Designing an antibody Fv against peptidyl-tRNA hydrolase

Target, peptidyl-tRNA hydrolase: MKQVICMRHDLKMRRGKQIAQGAHASMAFLSDRLREKGAISLDDFSEVERTWLSAAFAKVCCRIDSEDELMEIHDKAVAAGLEVHLITDSGRTEFHGQPTRTCLAIGPDLAEKIDEITGHLQLL

Starting Fv: VH: QVQLVQSGAEVKKPGASVKVSCKASGYYFDYLFINWVRQAPGQGLEWMGEISFESGSTYYDEKFQGRVTMTRDTSISTAYMELSRLRSDDTAVYYCARAWSTTRGGAGYWGQGTTVTVSS VL: DIQMTQSPSFLSASVGDRVTITCRASQSVGIFLAWYQQKPEKAPKRLIYKGYILSSGVPSRFSGSGSGTEFTLTISSLQPEDFATYYCQQYFSFSPTFGQGTKLEIK

Predicted complex (target, then binder):
């Protein structure tokens, strides 16, 4: 089991910003379900998600070098039936106030299933 | 539970301005986008723009650029939409709507609407 | 701007019918599409987001499908409370747009 974070390296975000964006992406499947339902329990998760939550919490960060590449990975993950959450930064602290797609998270899910989508990407 | 409560109905003359308020309440995560959407009588929904509640950053639809101003006051959890140089075809119900921050899952929570009537 | 076109504009159906409403985008919006239900003199209510995810509290007879440029909203067995106007909205671009609406009436 793993979750993969794909981070736009071409945006040249400072380290703290990259960490914050990755944290947004990693938490999104939890926070979205909580905000939508008002409460969550382990019964709200698939078996693979529960296994990931109950174990080492494995995460992998990969490099993406354009918005087009990010959206291609997003679309492939959606087509494969994977959990995917795209992060848009408002541009408040960087990007001159322009909304910017910065990263995404895939999973948590089976590592081999995610690797079909992201296995060719360079580690960040 | 998120609730959006808007200010009351307004009647205006052509050339005037209107400012509609939208007060947010309830439990939520810290970052919100407030969208403004209008609906003329018997017509569909028309997106006007959005404001980030945290930063105050705005993004307006081209149709309203130059006539609309969106602001917020974080101390009272209230967003505002002001539309200037009103015309009779600005007669509509004006809604505020809230999307969760970075995922933008569409507008999940809507205010009750504010009727603005522009007549001479 | 990404233009959204719904079909049909009007639909007449009976309780118990299966109903399908289609939304077409002028360019790809990926999965970033929502469906709304609006009853007279009420605010819209979001039914579906991300093309297929049901909003909390929405009955399971509602479902969404599609991606890219073509999306459908399906009501599997129409109920009396489902007679309303339905809108799609793309939120892929930073200037979201709505379809023109589909009015669903009692036959």
């Amino acid at each position: 089991m793993k979750q993969v974070i794909c981070m736009r390296h071409d945006l040249k975000m400072r380290r703290g910003k990259q960490i914050a964006q990755g944290a947004h992406a990693s938490m999104a499947f939890l926070s979205d379900r909580l905000r939508e339902k008002g409460a969550i329990s382990l019964d709200d998760f698939s078996e693979v998600e529960r296994t990931w939550l109950s174990a080492a919490f494995a995460k992998v960060c990969c490099r993406i070098d354009s918005e087009d590449e990010l959206m291609e990975i997003h679309d492939k993950a959606v087509a494969a039936g994977l959990e995917v959450h795209l992060i848009t930064d408002s541009g408040r602290t960087e990007f001159h106030g322009q909304p910017t797609r910065t990263c995404l998270a895939i999973g948590p899910d089976l590592a081999e299933k995610i690797d079909e989508i992201t296995g060719h990407l360079q580690l960040l | 539970q998120v609730q959006l409560v808007q200010s009351g109905a307004e009647v205006k003359k052509p050339g005037a301005s209107v400012k509609v308020s939208c007060k947010a309440s309830g439990y939520y995560f810290d970052y919100l986008f407030i969208n403004w959407v209008r609906q003329a009588p018997g017509q569909g929904l028309e997106w006007m723009g959005e404001i980030s509640f945290e930063s105050g950053s705005t993004y307006y639809d081209e149709k309203f650029q130059g006539r609309v101003t969106m602001t917020r006051d974080t101390s009272i959890s209230t967003a505002y939409m002001e539309l200037s140089r009103l015309r009779s075809d600005d007669t509509a119900v004006y809604y505020c709507a809230r999307a969760w921050s970075t995922t933008r899952g569409g507008a999940g929570y809507w205010g009750q609407g504010t009727t603005v009537t522009v007549s001479s | 701007d990404i233009q959204m076109t719904q079909s049909p504009s009007f639909l007449s159906a009976s309780v118990g019918d299966r109903v399908t409403i289609t939304c077409r985008a002028s360019q790809s919006v990926g999965i970033f599409l929502a469906w709304y239900q609006q009853k007279p003199e009420k605010a819209p209510k979001r039914l579906i987001y991300k093309g297929y995810i049901l909003s909390s509290g929405v009955p399971s007879r509602f479902s969404g499908s599609g991606s890219g440029t073509e999306f459908t909203l399906t009501i599997s067995s129409l109920q009396p409370e489902d007679f309303a106007t339905y809108y799609c909205q793309q939120y892929f671009s930073f200037s979201p747009t709505f379809g023109q609406g589909t009015k669903l009436e009692i036959k």

Binder residues carry the prefix H: or L: for the heavy or light chain, and are numbered sequentially along each chain. Residues without a prefix, such as histidine H74, belong to the target. All structures and effects on binding described here were computed rather than measured, and may be mistaken.

The site spanned two helical patches, L34 to E36 and H74 to V78, along with strands and loops from H85 to R101. At the first patch, H:F29 lay against L34 and R35, and H:W100 against R35, while E36 took a salt bridge from L:R46 and a hydrogen bond from the backbone of L:S56. At the second, L:I31 covered H74 and V78, and L:F32 met H74 and L86. L:K50 hydrogen-bonded to H85, H:E54 paired with R92, and the CDR-L3 phenylalanines L:F92 and L:F94 both leaned on R101. This Fv was the initial working design, meaning the best so far, against which each mutant was compared.

1. L:S56→K with L:F92→Q scored far below the working design. The serine had nestled against E36, and the phenylalanine had rested on R101 while hydrogen-bonding to it through the backbone. Lysine might seem suited to a nearby glutamate, but it needs more room than serine, and glutamine lacks a ring to lay against arginine. The mutant could not be placed reliably on the target, so either explanation is an inference from the old contacts.

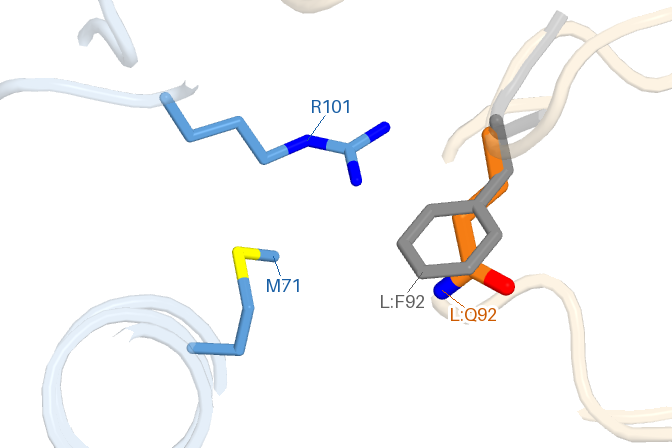
L:F92→Q overlaid on the earlier pose near M71 and R101, with the old side chain gray, the new one orange and target residues blue. Here and below, any dashes link polar atoms that lie close in one sampled model; the text counts only contacts that most of the models share.

2. L:S56→K with L:F94→P was far less likely to bind, by the model. L:F94 had spread across T88, P99 and R101. Proline cannot cover the same area and also restricts the backbone, which may have distorted CDR-L3. No trustworthy complex emerged, and the lysine could equally have been responsible.

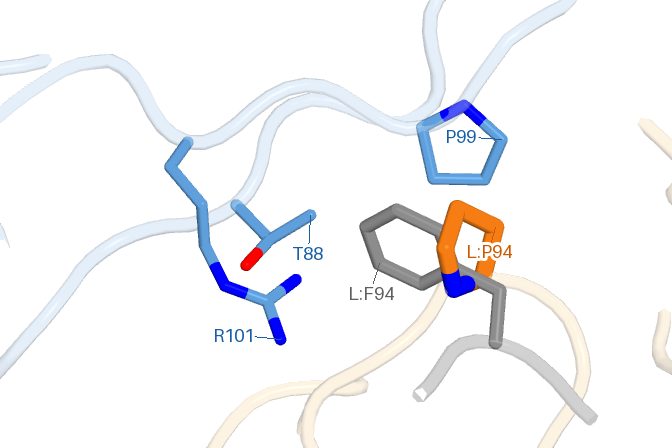
L:F94→P beside T88, P99 and R101.

3. For L:S55→H with L:F92→D, predicted affinity was much lower. L:S55 had only grazed E36, so the more substantial contact at stake was that of L:F92 with R101. Aspartate could in principle pair with arginine, but the mutant's position on the target was uncertain. An opposite charge is not necessarily a substitute for aromatic packing.

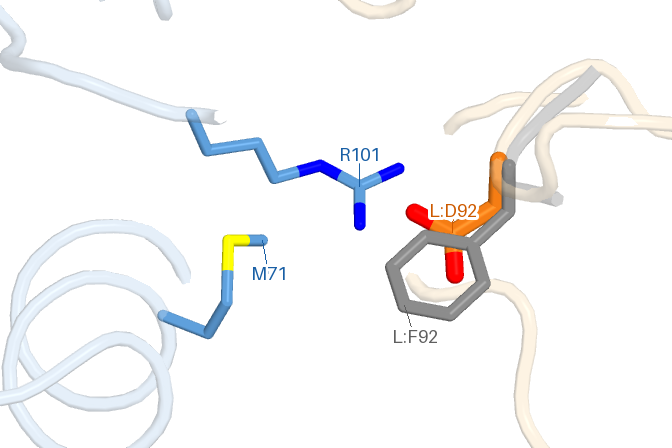
L:F92→D overlaid on the earlier pose, with M71 and R101.

4. H:D30→T with L:F92→Y was predicted to be harmless but brought no gain, and the working design was kept. Neither residue at heavy position 30 held a steady contact. Tyrosine preserved both the packing and the backbone hydrogen bond with R101, consistent with a preference for an aromatic ring there and room for an added hydroxyl.

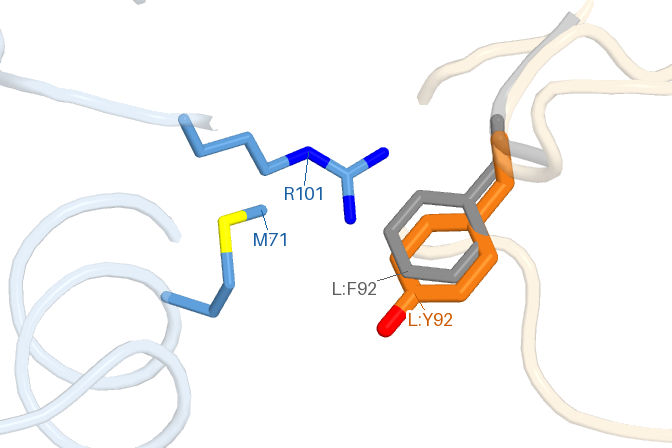
L:F92→Y beside M71 and R101.

5. The pair L:S56→N and L:F92→E was predicted to be very harmful. It altered residues that had held E36 and R101, and left no dependable pose to inspect. Glutamine, aspartate and glutamate at light position 92 had now all accompanied large losses, whereas tyrosine had not. This suggests that the ring mattered, although each of those losses also involved a CDR-L2 mutation.

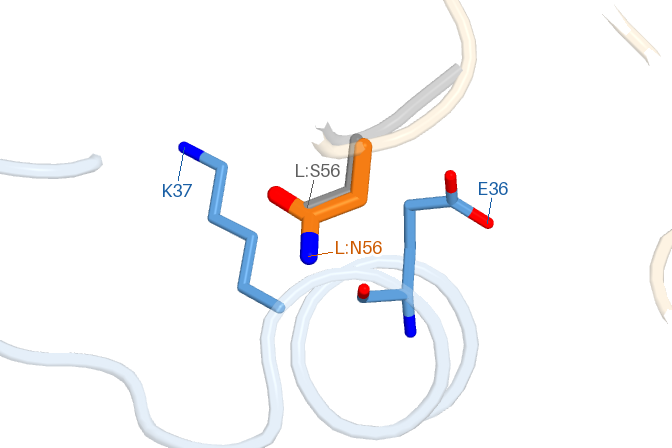
L:S56→N overlaid on the earlier pose, with E36 and K37.

6. H:T103→Y with H:G108→N scored above the working design, and both mutations were carried forward. In CDR-H3, the threonine had brushed D32, H85 and L86, and the tyrosine brushed L86 and I87 instead. The asparagine just reached E36, where glycine had made no steady contact. Such faint contacts neither explain the gain nor show which mutation supplied it.

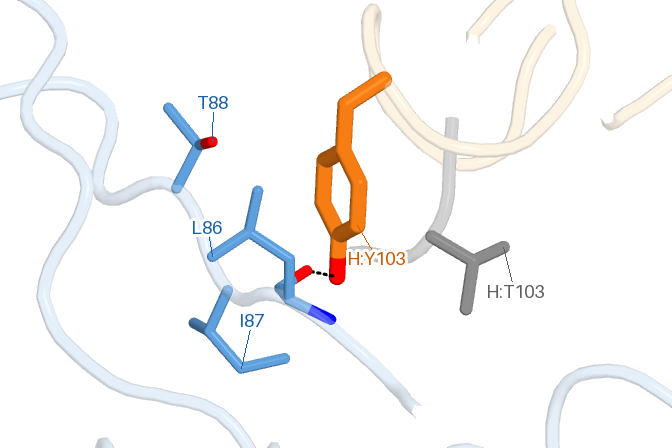
H:T103→Y near L86, I87 and T88, with the earlier binder overlaid on the new pose.

7. H:Y59→F with L:K50→A made binding far less likely, by the model. H:Y59 in CDR-H2 had lain against P99, while L:K50 in CDR-L2 by now only skimmed V84 and H85. The mutations removed a hydroxyl and a long, charged side chain, so lost polar interactions are a possible cause. The modest old contacts do not account for so large a drop, and the new ones could not be determined.

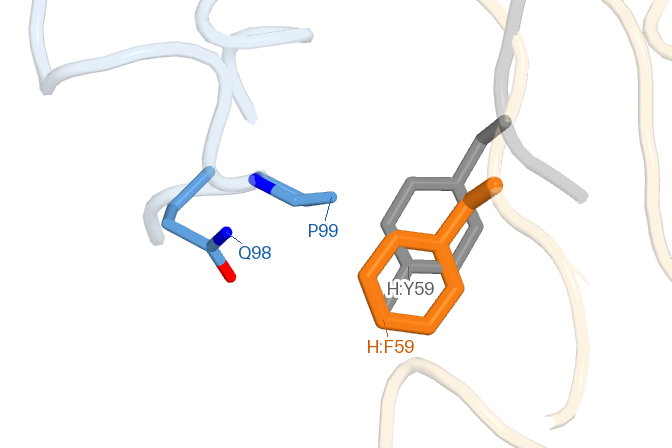
H:Y59→F beside Q98 and P99.

8. With H:Y103→N and L:F94→V, predicted affinity was far lower. The tyrosine's contacts had been marginal, but the phenylalanine had covered T88, P99 and R101. Valine is hydrophobic too, yet probably too short to span that surface. As with proline at this position, no convincing pose was found, and a second mutation prevented a firm attribution.

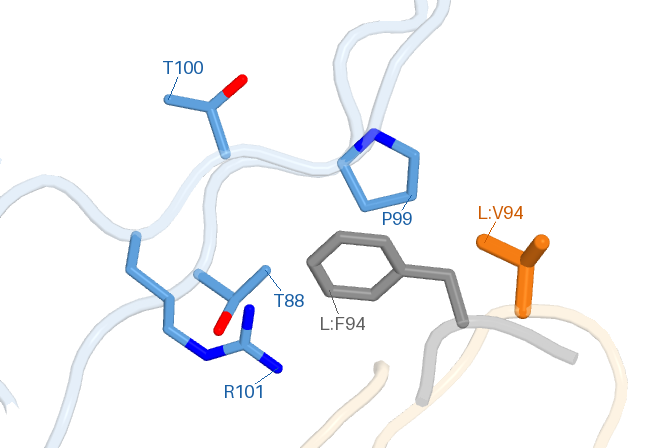
L:F94→V beside T88, P99, T100 and R101.

9. H:L32→F with L:G30→S scored far above the working design and replaced it. Heavy position 32 had no steady target contact before or after. In CDR-L1, however, the serine formed hydrogen bonds to H74 and D75, where glycine had made no lasting contact. A small hydroxyl that can both donate and accept suits this polar pair on the helix. These bonds are the likeliest source of the gain, though an indirect contribution from H:F32 cannot be excluded.

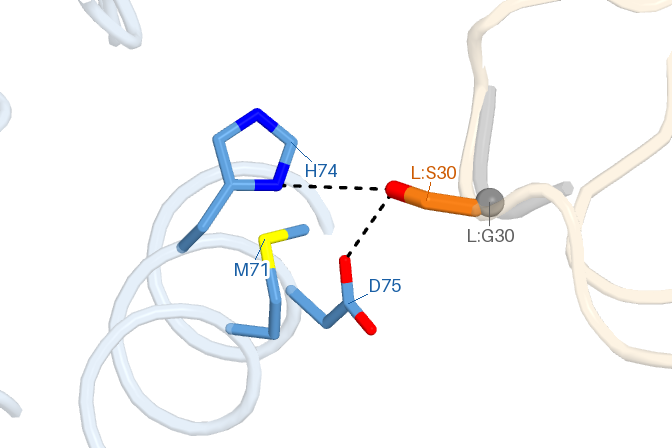
L:G30→S beside M71, H74 and D75.

10. Combining L:I31→L with L:S55→K was predicted to be strongly harmful. Leucine retained the isoleucine's contact with V78 but lost H74, and lysine gave up the serine's faint touch on E36. E36 also lost its packing with L:Y49 and its hydrogen bond from the L:S56 backbone. Disturbing both helical patches at once may explain the size of the drop.

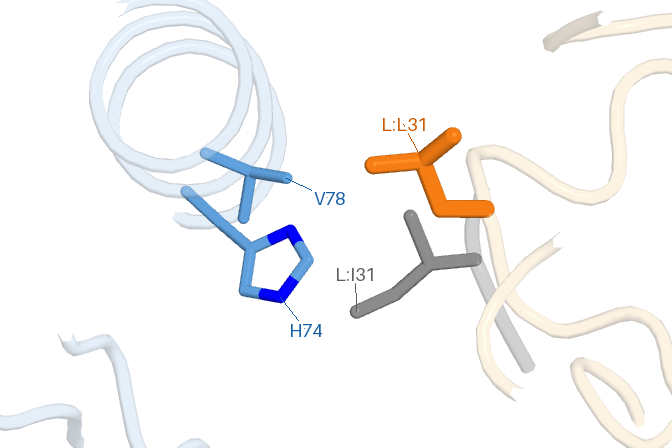
L:I31→L beside H74 and V78.

11. H:Y103→T with L:I31→Y scored about level with the working design and was not adopted. H:Y103 had by this stage settled against T88, whereas the threonine found no steady partner. L:Y31 lay on D75 and V78 in place of H74 and V78, so losing H74 here was not always costly. At R92, a hydrogen bond from H:S57 appeared as packing from H:S55 disappeared. These exchanges may have roughly cancelled.

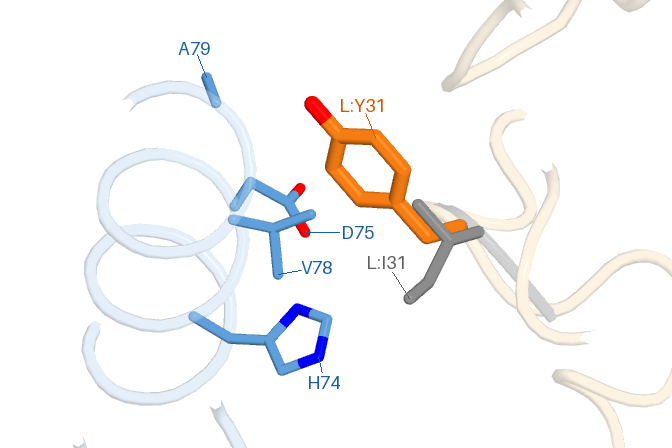
L:I31→Y beside H74, D75, V78 and A79.

12. Predicted affinity was lower for H:Y103→Q with L:I31→L. Glutamine lost the tyrosine's contact with T88, and leucine again reached only V78. A new hydrogen bond from L:K50 to the V84 backbone was apparently not enough to compensate. Both mutants carrying L:L31 had lost ground, perhaps because leucine covered less of the helix than isoleucine or tyrosine.

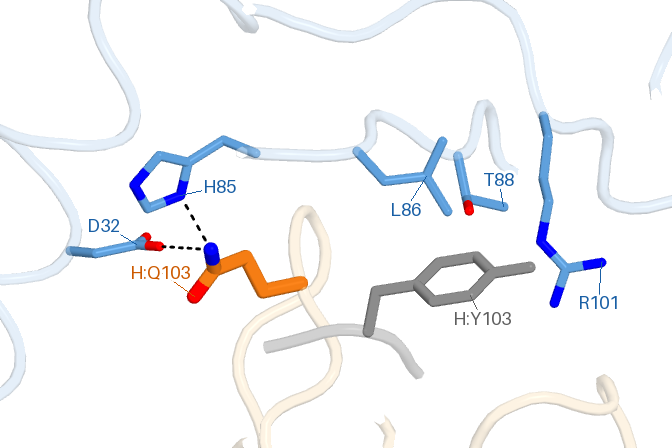
H:Y103→Q with D32, H85, L86, T88 and R101.

13. H:S101→E with L:I31→Y was about as likely to bind as the working design, by the model, and was set aside. The glutamate lightly touched H24 and R35, where serine had no steady contact. This time the tyrosine covered H74, D75 and V78, while L:Y52 reached V78 and L:K50 bonded to the V84 backbone. The extra contacts did not translate into a predicted gain.

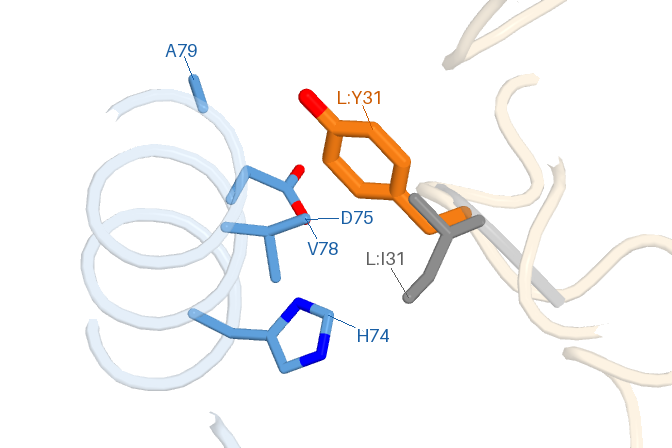
L:I31→Y with H74, D75, V78 and A79.

14. Together, H:S101→E and H:Y103→T were predicted to be helpful, and both were kept. The glutamate only grazed R35, though its charge suits that neighbor. The threonine gave up the tyrosine's contact with T88, sat against D32 and hydrogen-bonded to D32 and R35. Next to it, H:T102 gained contact with H24 and a backbone-to-backbone hydrogen bond with T88, and L:K50 again bonded to the V84 backbone. Neither mutation had brought a gain when paired with L:I31→Y. The two may have cooperated to reseat CDR-H3, or L:Y31 may have masked their separate benefits.

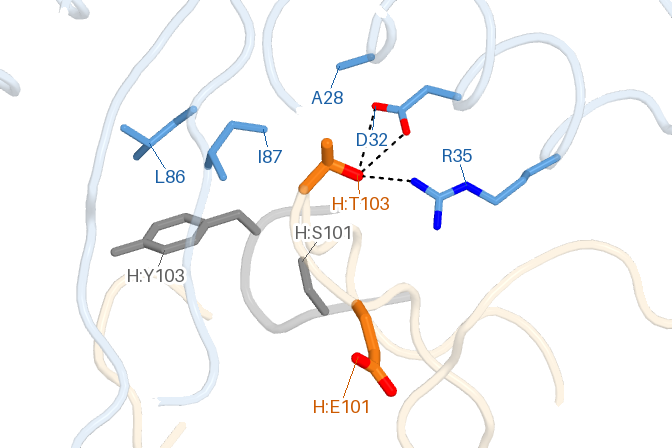
H:Y103→T and H:S101→E near A28, D32, R35, L86 and I87, with the earlier binder overlaid on the new pose.

Mutant 14 was the best design overall: VH: QVQLVQSGAEVKKPGASVKVSCKASGYYFDYFFINWVRQAPGQGLEWMGEISFESGSTYYDEKFQGRVTMTRDTSISTAYMELSRLRSDDTAVYYCARAWETTRGGANYWGQGTTVTVSS VL: DIQMTQSPSFLSASVGDRVTITCRASQSVSIFLAWYQQKPEKAPKRLIYKGYILSSGVPSRFSGSGSGTEFTLTISSLQPEDFATYYCQQYFSFSPTFGQGTKLEIK

It scored far above the starting Fv and had a confidently predicted interface. It differed by H:L32→F, H:S101→E, H:G108→N and L:G30→S, with heavy position 103 back at its original threonine.

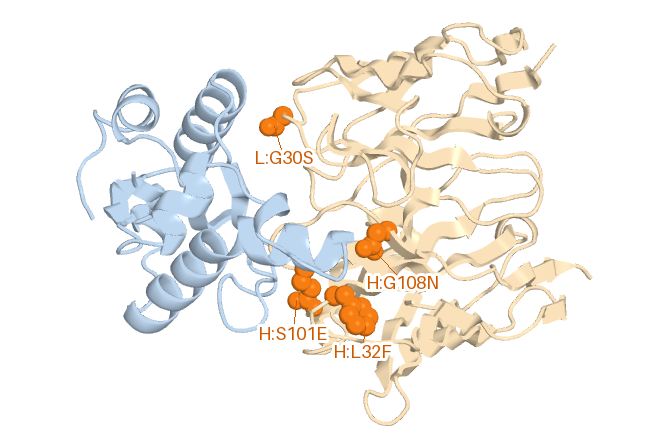
The whole final complex, with the target pale blue, the binder pale orange and side chains that differ from the start as orange spheres.

Against this target, the predictions favored aromatic side chains over the strands and adjoining loop: phenylalanine or tyrosine at light position 92 against R101, L:F94 across T88, P99 and R101, and H:Y59 on P99. On the helix bearing H74, they favored a small hydrogen-bonding residue, L:S30, beside the hydrophobic L:I31 and L:F32, with tyrosine apparently tolerated at light position 31. On the helix bearing R35, the favored design combined the rings of H:F29 and H:W100 with the hydroxyl of H:T103, accompanied by H:E101. It surrounded E36 with the positive L:R46, the aromatic L:Y49 and the small L:S56.

The predictions disfavored mutants that removed either CDR-L3 phenylalanine ring, enlarged L:S55 or L:S56, put leucine at light position 31, or combined H:Y59→F with L:K50→A. Because mutations always came in pairs, these warnings are firmer for the combinations than for any single residue.